Researcher: What surface does the binder cover on this ZP domain-containing protein from Planctomycetia?

Modeller: The modelled site spans a helical stretch, several strands and their connecting loops, mixing acidic, basic and hydrophobic side chains. Every structure and effect here comes from computational prediction, not measurement.

Researcher: The target sequence is: MIAIQYKYHDAGLVTATSGPRREASLVFKLCPIIYSEPPTVTLRFGGVFNDHSVSRFIASINNDAIGEDAYLARCDTIQIDTKVPSKDGDIFVFVGLDYFGEIQIHCQHLTELKA

The starting antibody Fv is: VH: QVQLVQSGAEVKKPGSSVKVSCKASGGDDSIYRISWVRQAPGQGLEWMGWISTRYGKTNYAQKFQGRVIITADESSNTAYMELNSLKSEDTAVYYCAKGRHYIDPFIFVSPGGWFEIWGQGTMVTVSS VL: DIVLTQTPLSLPVSLGDQASISCRSSQSLVARSGNSFLHWYLQKPGQSPKLLIYKASNRYSGVPDRFSGSGSGTDFTLKISRVEAEDLGVYFCSQRSPGSPLTFGAGTKLELK

In silico complex, binder last:
């Protein structure tokens, strides 16, 4: 069973990175209205099947983020996409950001790490 | 290649509602994020809000919060803007507009903050 | 909200003139990358707006090279090196910064003397 534990609505995207080994990482500071002591949470994606699309999306974020803010973007939503049939642990994650739009990340592994 | 085709002009009485449609055609691609912008006669442009057609998320300008409802039908590639409790100052041309067009099955919208494709506009006249 | 102030509001020209239109933002529009999120549109009479320049200085596909955009941060300029009849209309700047609503300048009408 694959689930994310935290609510990412109105979270601040702190960093976004992609690696050459089909990996991606999104670091969020969670919303202080939702969490009285908002944690910093890392979503780490491994075995990314659509790594070229994910890399392009991450590059656009880093390219167009406003330079004076602590955050690259404001998150609208992150959710596991249950409309697509899952195969042997394959995971489909919708990531929606306020300014940068939406991407579906197709991956083998998703890790949610509290700082 | 993608075109946004809007519904025809409407004349409305104060207190009524209007619903304007915006259909994507020519490219047969799904509408991913559509914005609505209006222009009163002789005036500038005013952003009203957007919808993400993939998951139905909306974002409304504060001025229109509570009066505007933006919806979409992904199966028909059509977005809708409904403005309620019409007043004479709502007389304007209403545009739908779309940002950067991606041909990537996994990136639904990357607007970049500008509009590359505009509908032809729909004149809505509110008069007694 | 981020206010965009355009000057002049009306710019009478003769065909062949050089034209210069200013847009000033109440807040910086510069990204970490150095890009500025300021865009320019032309609305010809009876038509929808059309994108001319995105991210301060990038000409959109099909826009003639007589149009150029410059500026960074808060002060931006659109220049037309030789005005043609098809360039007449109203020019708008716009911005979309994260966390702020999209806003437009009031417009600059380019018209014949």

Modeller: Numbering is sequential along each chain. HC and LC mark the binder's heavy- and light-chain residues; unmarked residues are the target's.

Researcher: Is HC Tyr55Gly + LC Arg32Trp + LC Phe37Trp + LC Ser97Ala worth synthesizing for tighter binding?

Modeller: No, it is predicted to bind worse. Neither the start nor this mutant, altered in CDR-H2, L1 and L3, docks reliably, so contacts cannot explain why.

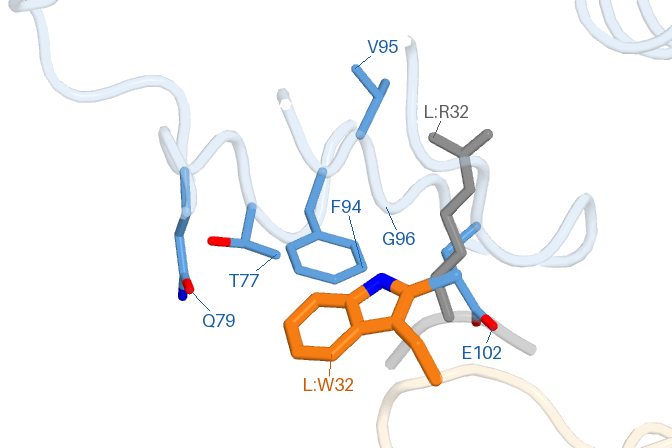
LC Arg32Trp near Phe94 and Glu102, with the old binder overlaid on the new pose (old side chain gray, new orange, target residues blue). In every panel, a dashed line is a polar contact in that particular model; the discussion ignores those that don't recur across predictions.

Researcher: Does HC Ser110Phe + LC Ser97Gly improve recognition?

Modeller: No, predicted recognition worsens. With a ring added to CDR-H3 and a side chain removed from CDR-L3, placement remains uncertain.

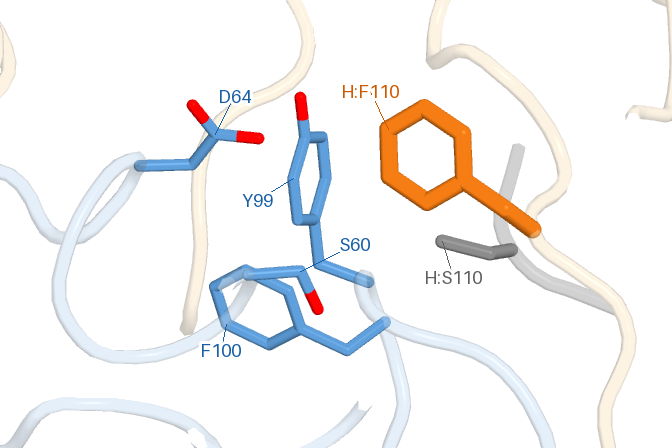
HC Ser110Phe with Asp64, Tyr99 and Phe100.

Researcher: Does HC Asp104Gln + LC Ser97Tyr give better affinity than the running best?

Modeller: No, computed affinity is poorer. CDR-H3 loses a charge and CDR-L3 gains an aromatic, but there is no dependable interface to interpret.

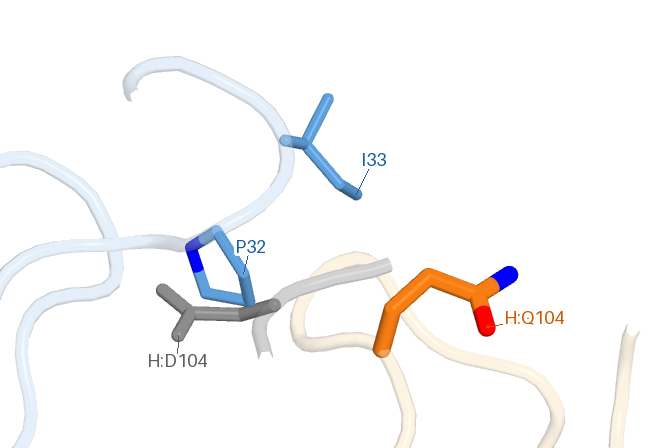
HC Asp104Gln near Pro32 and Ile33, with the old binder overlaid on the new pose.

Researcher: Is HC Ser52Ala + LC Arg96Leu + LC Pro98Tyr + LC Gly99Glu worth making?

Modeller: No, weaker binding is expected. These CDR-H2 and L3 swaps also leave the docking unresolved, so the start remains the running best.

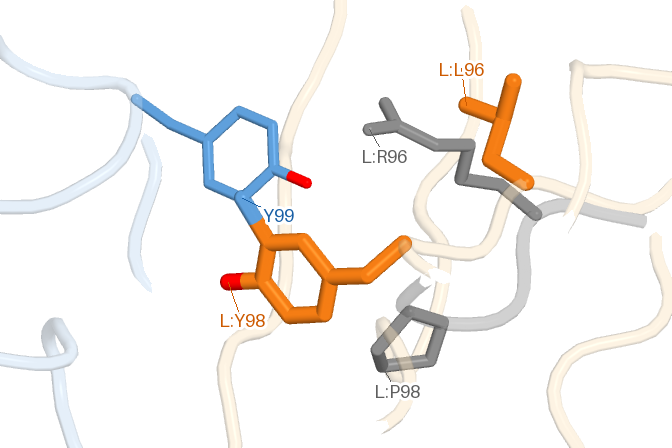
LC Pro98Tyr and LC Arg96Leu near Tyr99, with the old binder overlaid on the new pose.

Researcher: Does HC Phe106Gly + LC Gly99Leu improve recognition?

Modeller: Yes, predicted recognition improves greatly, making this the running best. A well-defined complex appears, with LC Leu99 in CDR-L3 nestled against Asp69, Tyr71, Ala73 and Arg74. HC Gly106 in CDR-H3 makes no persistent contact. The leucine may supply a hydrophobic anchor while the glycine removes obstructing bulk, but their contributions cannot be separated.

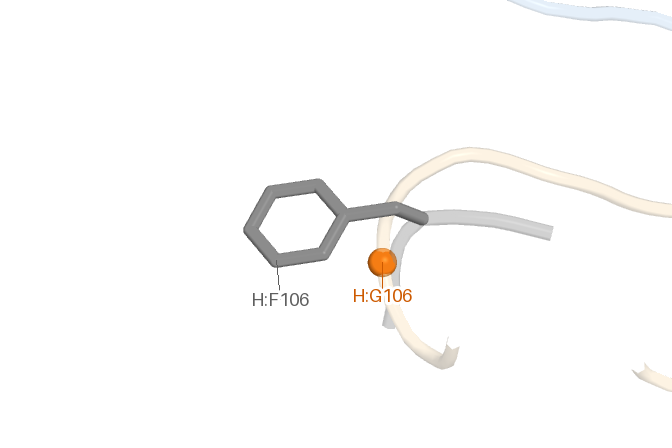
HC Phe106Gly, with the old binder overlaid on the new pose and no target residue close enough to draw.

Researcher: Does LC Phe37Lys + LC Leu99Arg raise affinity?

Modeller: No, predicted affinity is far poorer, and the docking becomes unreliable. In the running best, LC Phe37 in CDR-L1 lies against Asp64, Ile66 and Tyr99. Both swaps replace hydrophobic contacts with charges that are probably costly to bury, and LC Arg99 could also repel Arg74.

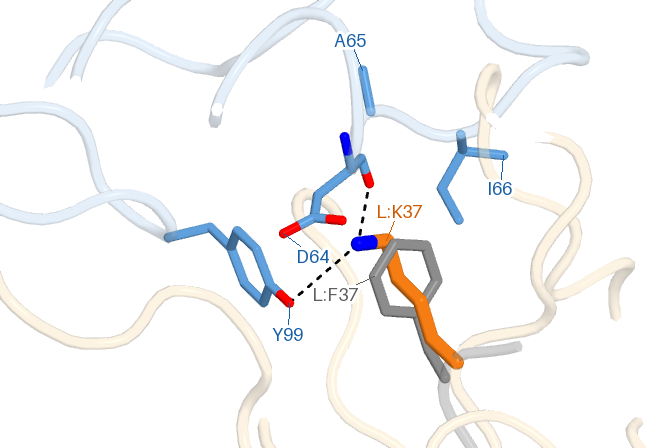
LC Phe37Lys with Asp64, Ile66 and Tyr99.

Researcher: Is HC Arg33Met + HC Trp50Lys + HC Ser110Val + LC Pro98Phe worth synthesizing?

Modeller: No, it is expected to bind far worse, with no trustworthy placement. HC Arg33 in CDR-H1 hydrogen-bonds to the Leu97 and Asp98 backbone and salt-bridges Glu102, which methionine cannot reproduce. Also replaced are HC Trp50 against Asp98, LC Pro98 against Ile66, Tyr99 and Phe100, and the peripheral HC Ser110, so the cause may be shared.

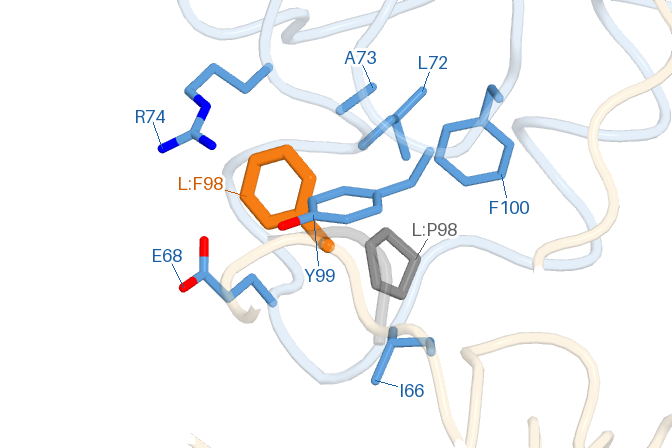
LC Pro98Phe with Ile66, Tyr99 and Phe100.

Researcher: Does HC Tyr55Phe + HC Val109Arg + LC Val30Leu + LC Ser97Val improve recognition?

Modeller: Yes, modelled recognition improves, and all four carry forward. HC Phe55 in CDR-H2 keeps Phe94 and Glu102 but leaves Thr77. Three glancing contacts give way to firmer ones: HC Arg109 rests on Phe57, LC Leu30 forms a backbone hydrogen bond with Gly67, and LC Val97 meets Ile66. Together these plausibly outweigh LC Phe37 losing Ile66 and Tyr99.

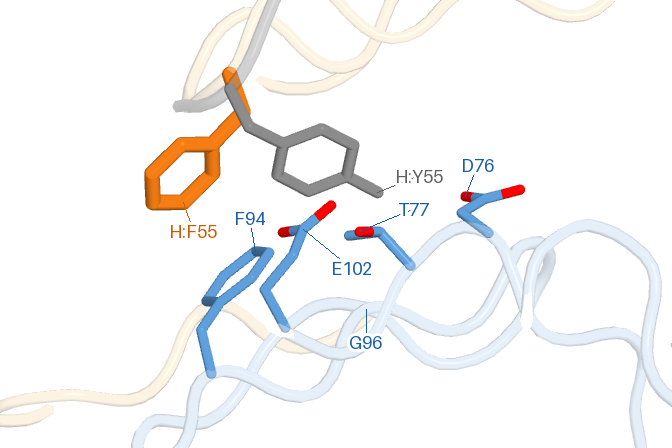
HC Tyr55Phe with Thr77, Phe94 and Glu102.

Researcher: Does HC Ser110Asn + HC Gly112Phe beat the running best on affinity?

Modeller: No, computed affinity is poorer. Both CDR-H3 positions still only graze Tyr99, with the new ring also brushing Asp64, while LC Arg32 loses its backbone hydrogen bond to Asn63. The extra bulk seems to buy little.

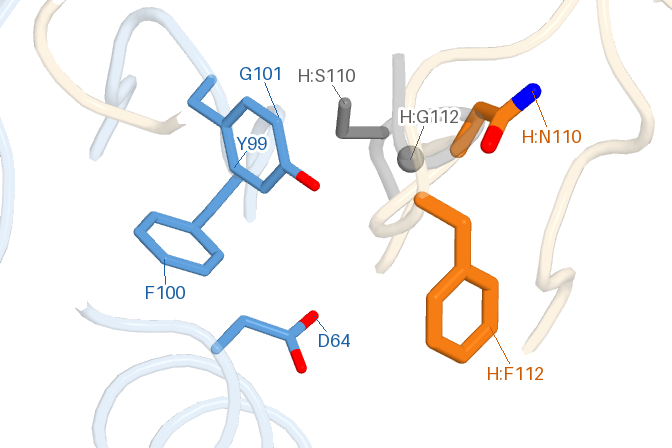
HC Ser110Asn and HC Gly112Phe with Asp64, Tyr99 and Phe100.

Researcher: Is HC Lys57Arg + HC Ile107Val worth making?

Modeller: Yes, it is predicted to bind better and becomes the running best. Where the CDR-H2 lysine merely contacts Thr77, HC Arg57 salt-bridges Asp76, Asp98 and Glu102, hydrogen-bonds to the Leu97 backbone, and lies along Phe94 and Gly96. Arginine's broad guanidinium group can engage several acceptors at once, which probably suits this acidic cluster.

HC Val107 may help too, adding Phe57 to its Ser53 and Ile103 contacts, and the HC Pro105 backbone now bonds to Ser53. The gain comes despite losing the bond from LC Arg32 to Asn63 and the salt bridge from LC Arg96 to Asp98.

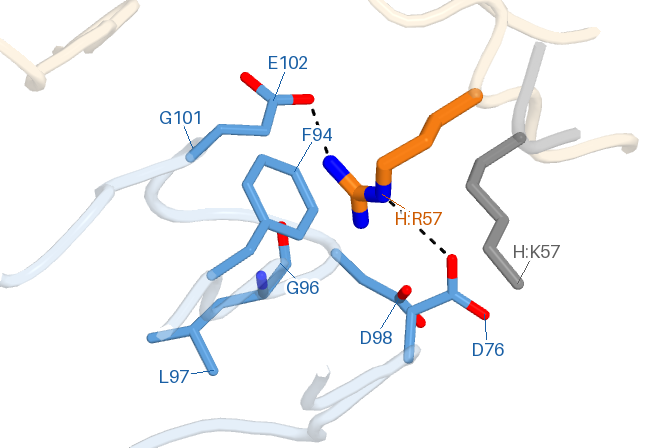
HC Lys57Arg with Asp76, Leu97, Asp98 and Glu102.

Researcher: Does HC Arg109Phe + HC Gly112Trp improve recognition?

Modeller: No, predicted recognition worsens sharply. HC Phe109 only skims Phe57, where arginine sits firmly, and HC Trp112 trades a faint Tyr99 contact for a faint Asp64 one. HC Arg33 loses hydrogen bonds to the Leu97 and Tyr99 backbone, and HC Pro105 loses Ser53, suggesting that the rings disturb the surrounding fit.

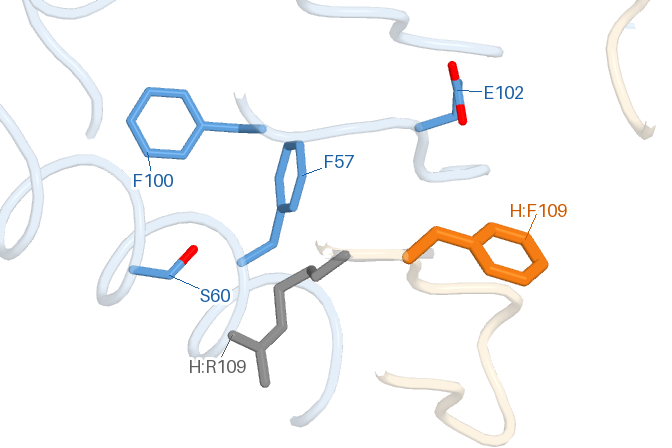
HC Arg109Phe with Phe57, Phe100 and Glu102.

Researcher: Does HC Asp104Glu + LC Leu99Asp give better affinity?

Modeller: No, expected affinity is much poorer. HC Glu104 preserves the salt bridge to Arg56, but LC Asp99 abandons Asp69, Tyr71 and Ala73 and scarcely reaches Arg74. Losing leucine's hydrophobic surface is the likelier cause. HC Arg33 and HC Arg57 also shed contacts, and small CDR-L1 gains do not compensate.

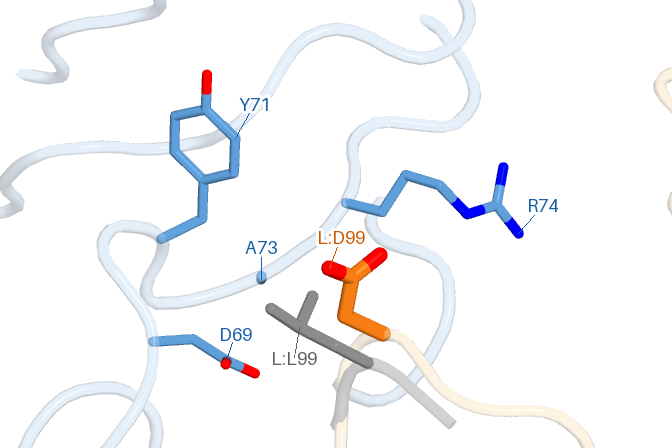
LC Leu99Asp with Asp69, Tyr71, Ala73 and Arg74.

Researcher: Is HC Arg33Ser + HC Gly112Ala + LC Phe37Tyr + LC Arg96Leu worth synthesizing?

Modeller: No, far weaker binding is predicted. HC Ser33, short and neutral, loses arginine's Glu102 salt bridge and its bonds to the Leu97–Tyr99 backbone, probably the main cost. HC Ala112 disengages, and HC Arg57 loses its Asp98 bridge. LC Leu96 retains Tyr99, and LC Tyr37 adds a hydrogen bond to Asp64 without rescuing the mutant.

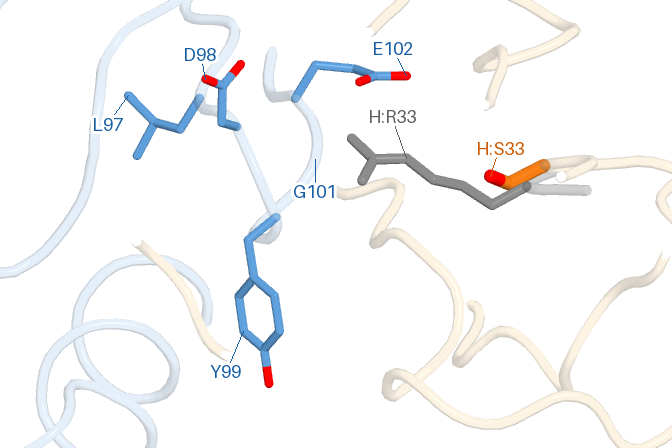
HC Arg33Ser with Leu97, Asp98, Tyr99 and Glu102.

Researcher: Does HC Arg33Glu + LC Ser33Gln + LC Phe37Tyr + LC Val97Asp improve recognition?

Modeller: No, modelled recognition is much worse. HC Glu33 holds none of arginine's partners, and neighbouring HC Tyr32 loses Glu102. LC Asp97 keeps Ile66 but sits near Asp69, so charge repulsion may act at both sites. LC Gln33 still bonds to Asn63, though without serine's backbone pairing, and LC Tyr37 again bonds to Asp64.

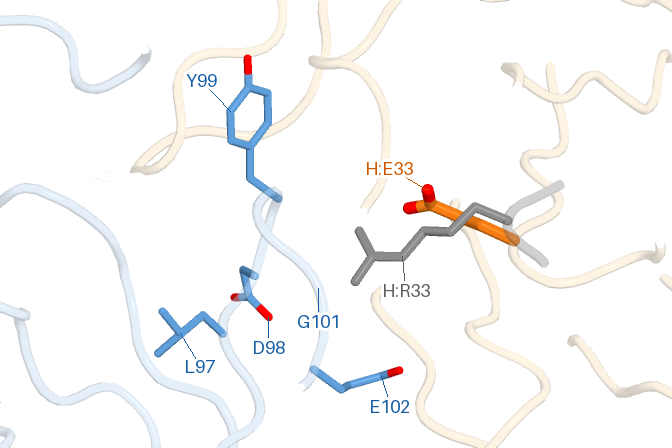
HC Arg33Glu with Leu97, Asp98, Tyr99 and Glu102.

Researcher: Does HC Arg57Lys + LC Pro98Val give better affinity than the running best?

Modeller: No, predicted affinity drops steeply. HC Lys57 touches Asp76 and hydrogen-bonds to His9, but the salt bridges disappear, suggesting that positive charge alone is insufficient. LC Val98 keeps Tyr99 and Phe100 while exchanging Ile66 for Ala73, and losing proline's rigidity may contribute. HC Pro105 and HC Val107 also release Ser53.

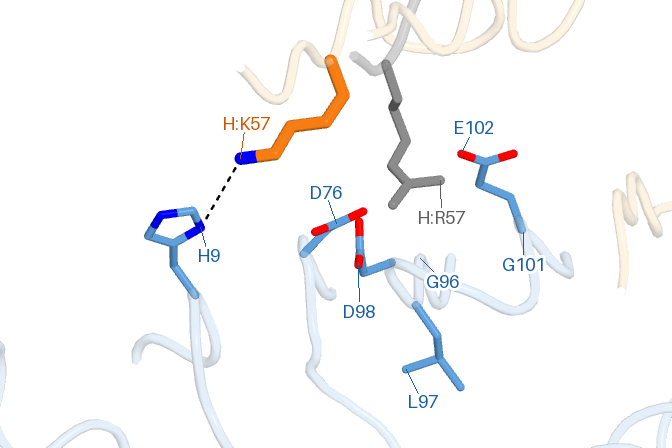
HC Arg57Lys with His9, Asp76, Asp98 and Glu102.

Researcher: Which design is best overall?

Modeller: The one carrying HC Tyr55Phe + HC Lys57Arg + HC Phe106Gly + HC Ile107Val + HC Val109Arg + LC Val30Leu + LC Ser97Val + LC Gly99Leu. It has a confidently modelled interface and is predicted to bind far better than the start.

Its sequence is: VH: QVQLVQSGAEVKKPGSSVKVSCKASGGDDSIYRISWVRQAPGQGLEWMGWISTRFGRTNYAQKFQGRVIITADESSNTAYMELNSLKSEDTAVYYCAKGRHYIDPGVFRSPGGWFEIWGQGTMVTVSS VL: DIVLTQTPLSLPVSLGDQASISCRSSQSLLARSGNSFLHWYLQKPGQSPKLLIYKASNRYSGVPDRFSGSGSGTDFTLKISRVEAEDLGVYFCSQRVPLSPLTFGAGTKLELK

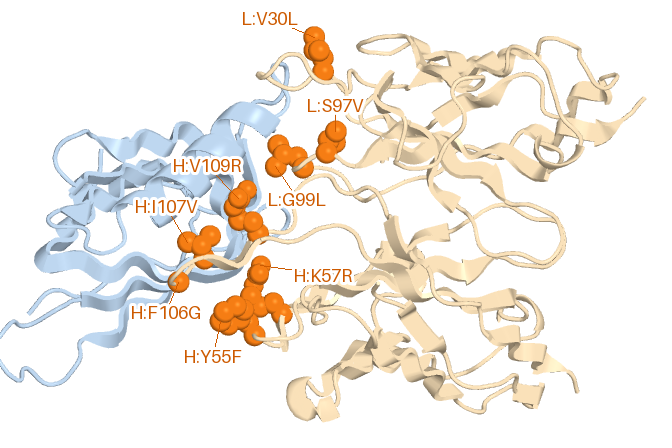
The whole final complex, target pale blue and binder pale orange, with side chains that differ from the start as orange spheres.

Researcher: So what does this target want from a binder?

Modeller: The predictions favor arginines at HC 33 and HC 57, addressing the acidic cluster of Asp76, Asp98 and Glu102 and the nearby backbone. They favor nonpolar residues alongside: LC Leu99 by Tyr71 and Ala73, LC Val97 and LC Pro98 by Ile66, and HC Phe55 by Phe94.

In CDR-H3, the preferred design has an acid at HC 104 for Arg56, with HC Val107 and HC Arg109 against Phe57. HC Gly106 and HC Phe108 form backbone bonds with Gln104 and Glu102, while CDR-L1 does likewise with Asn63, Ala65 and Gly67.

Because the swaps come in groups, individual preferences are inferences. The predictions argue against replacing HC Arg33 or HC Arg57, putting either charge at LC 99, placing an acid at LC 97, or adding large rings at HC 112.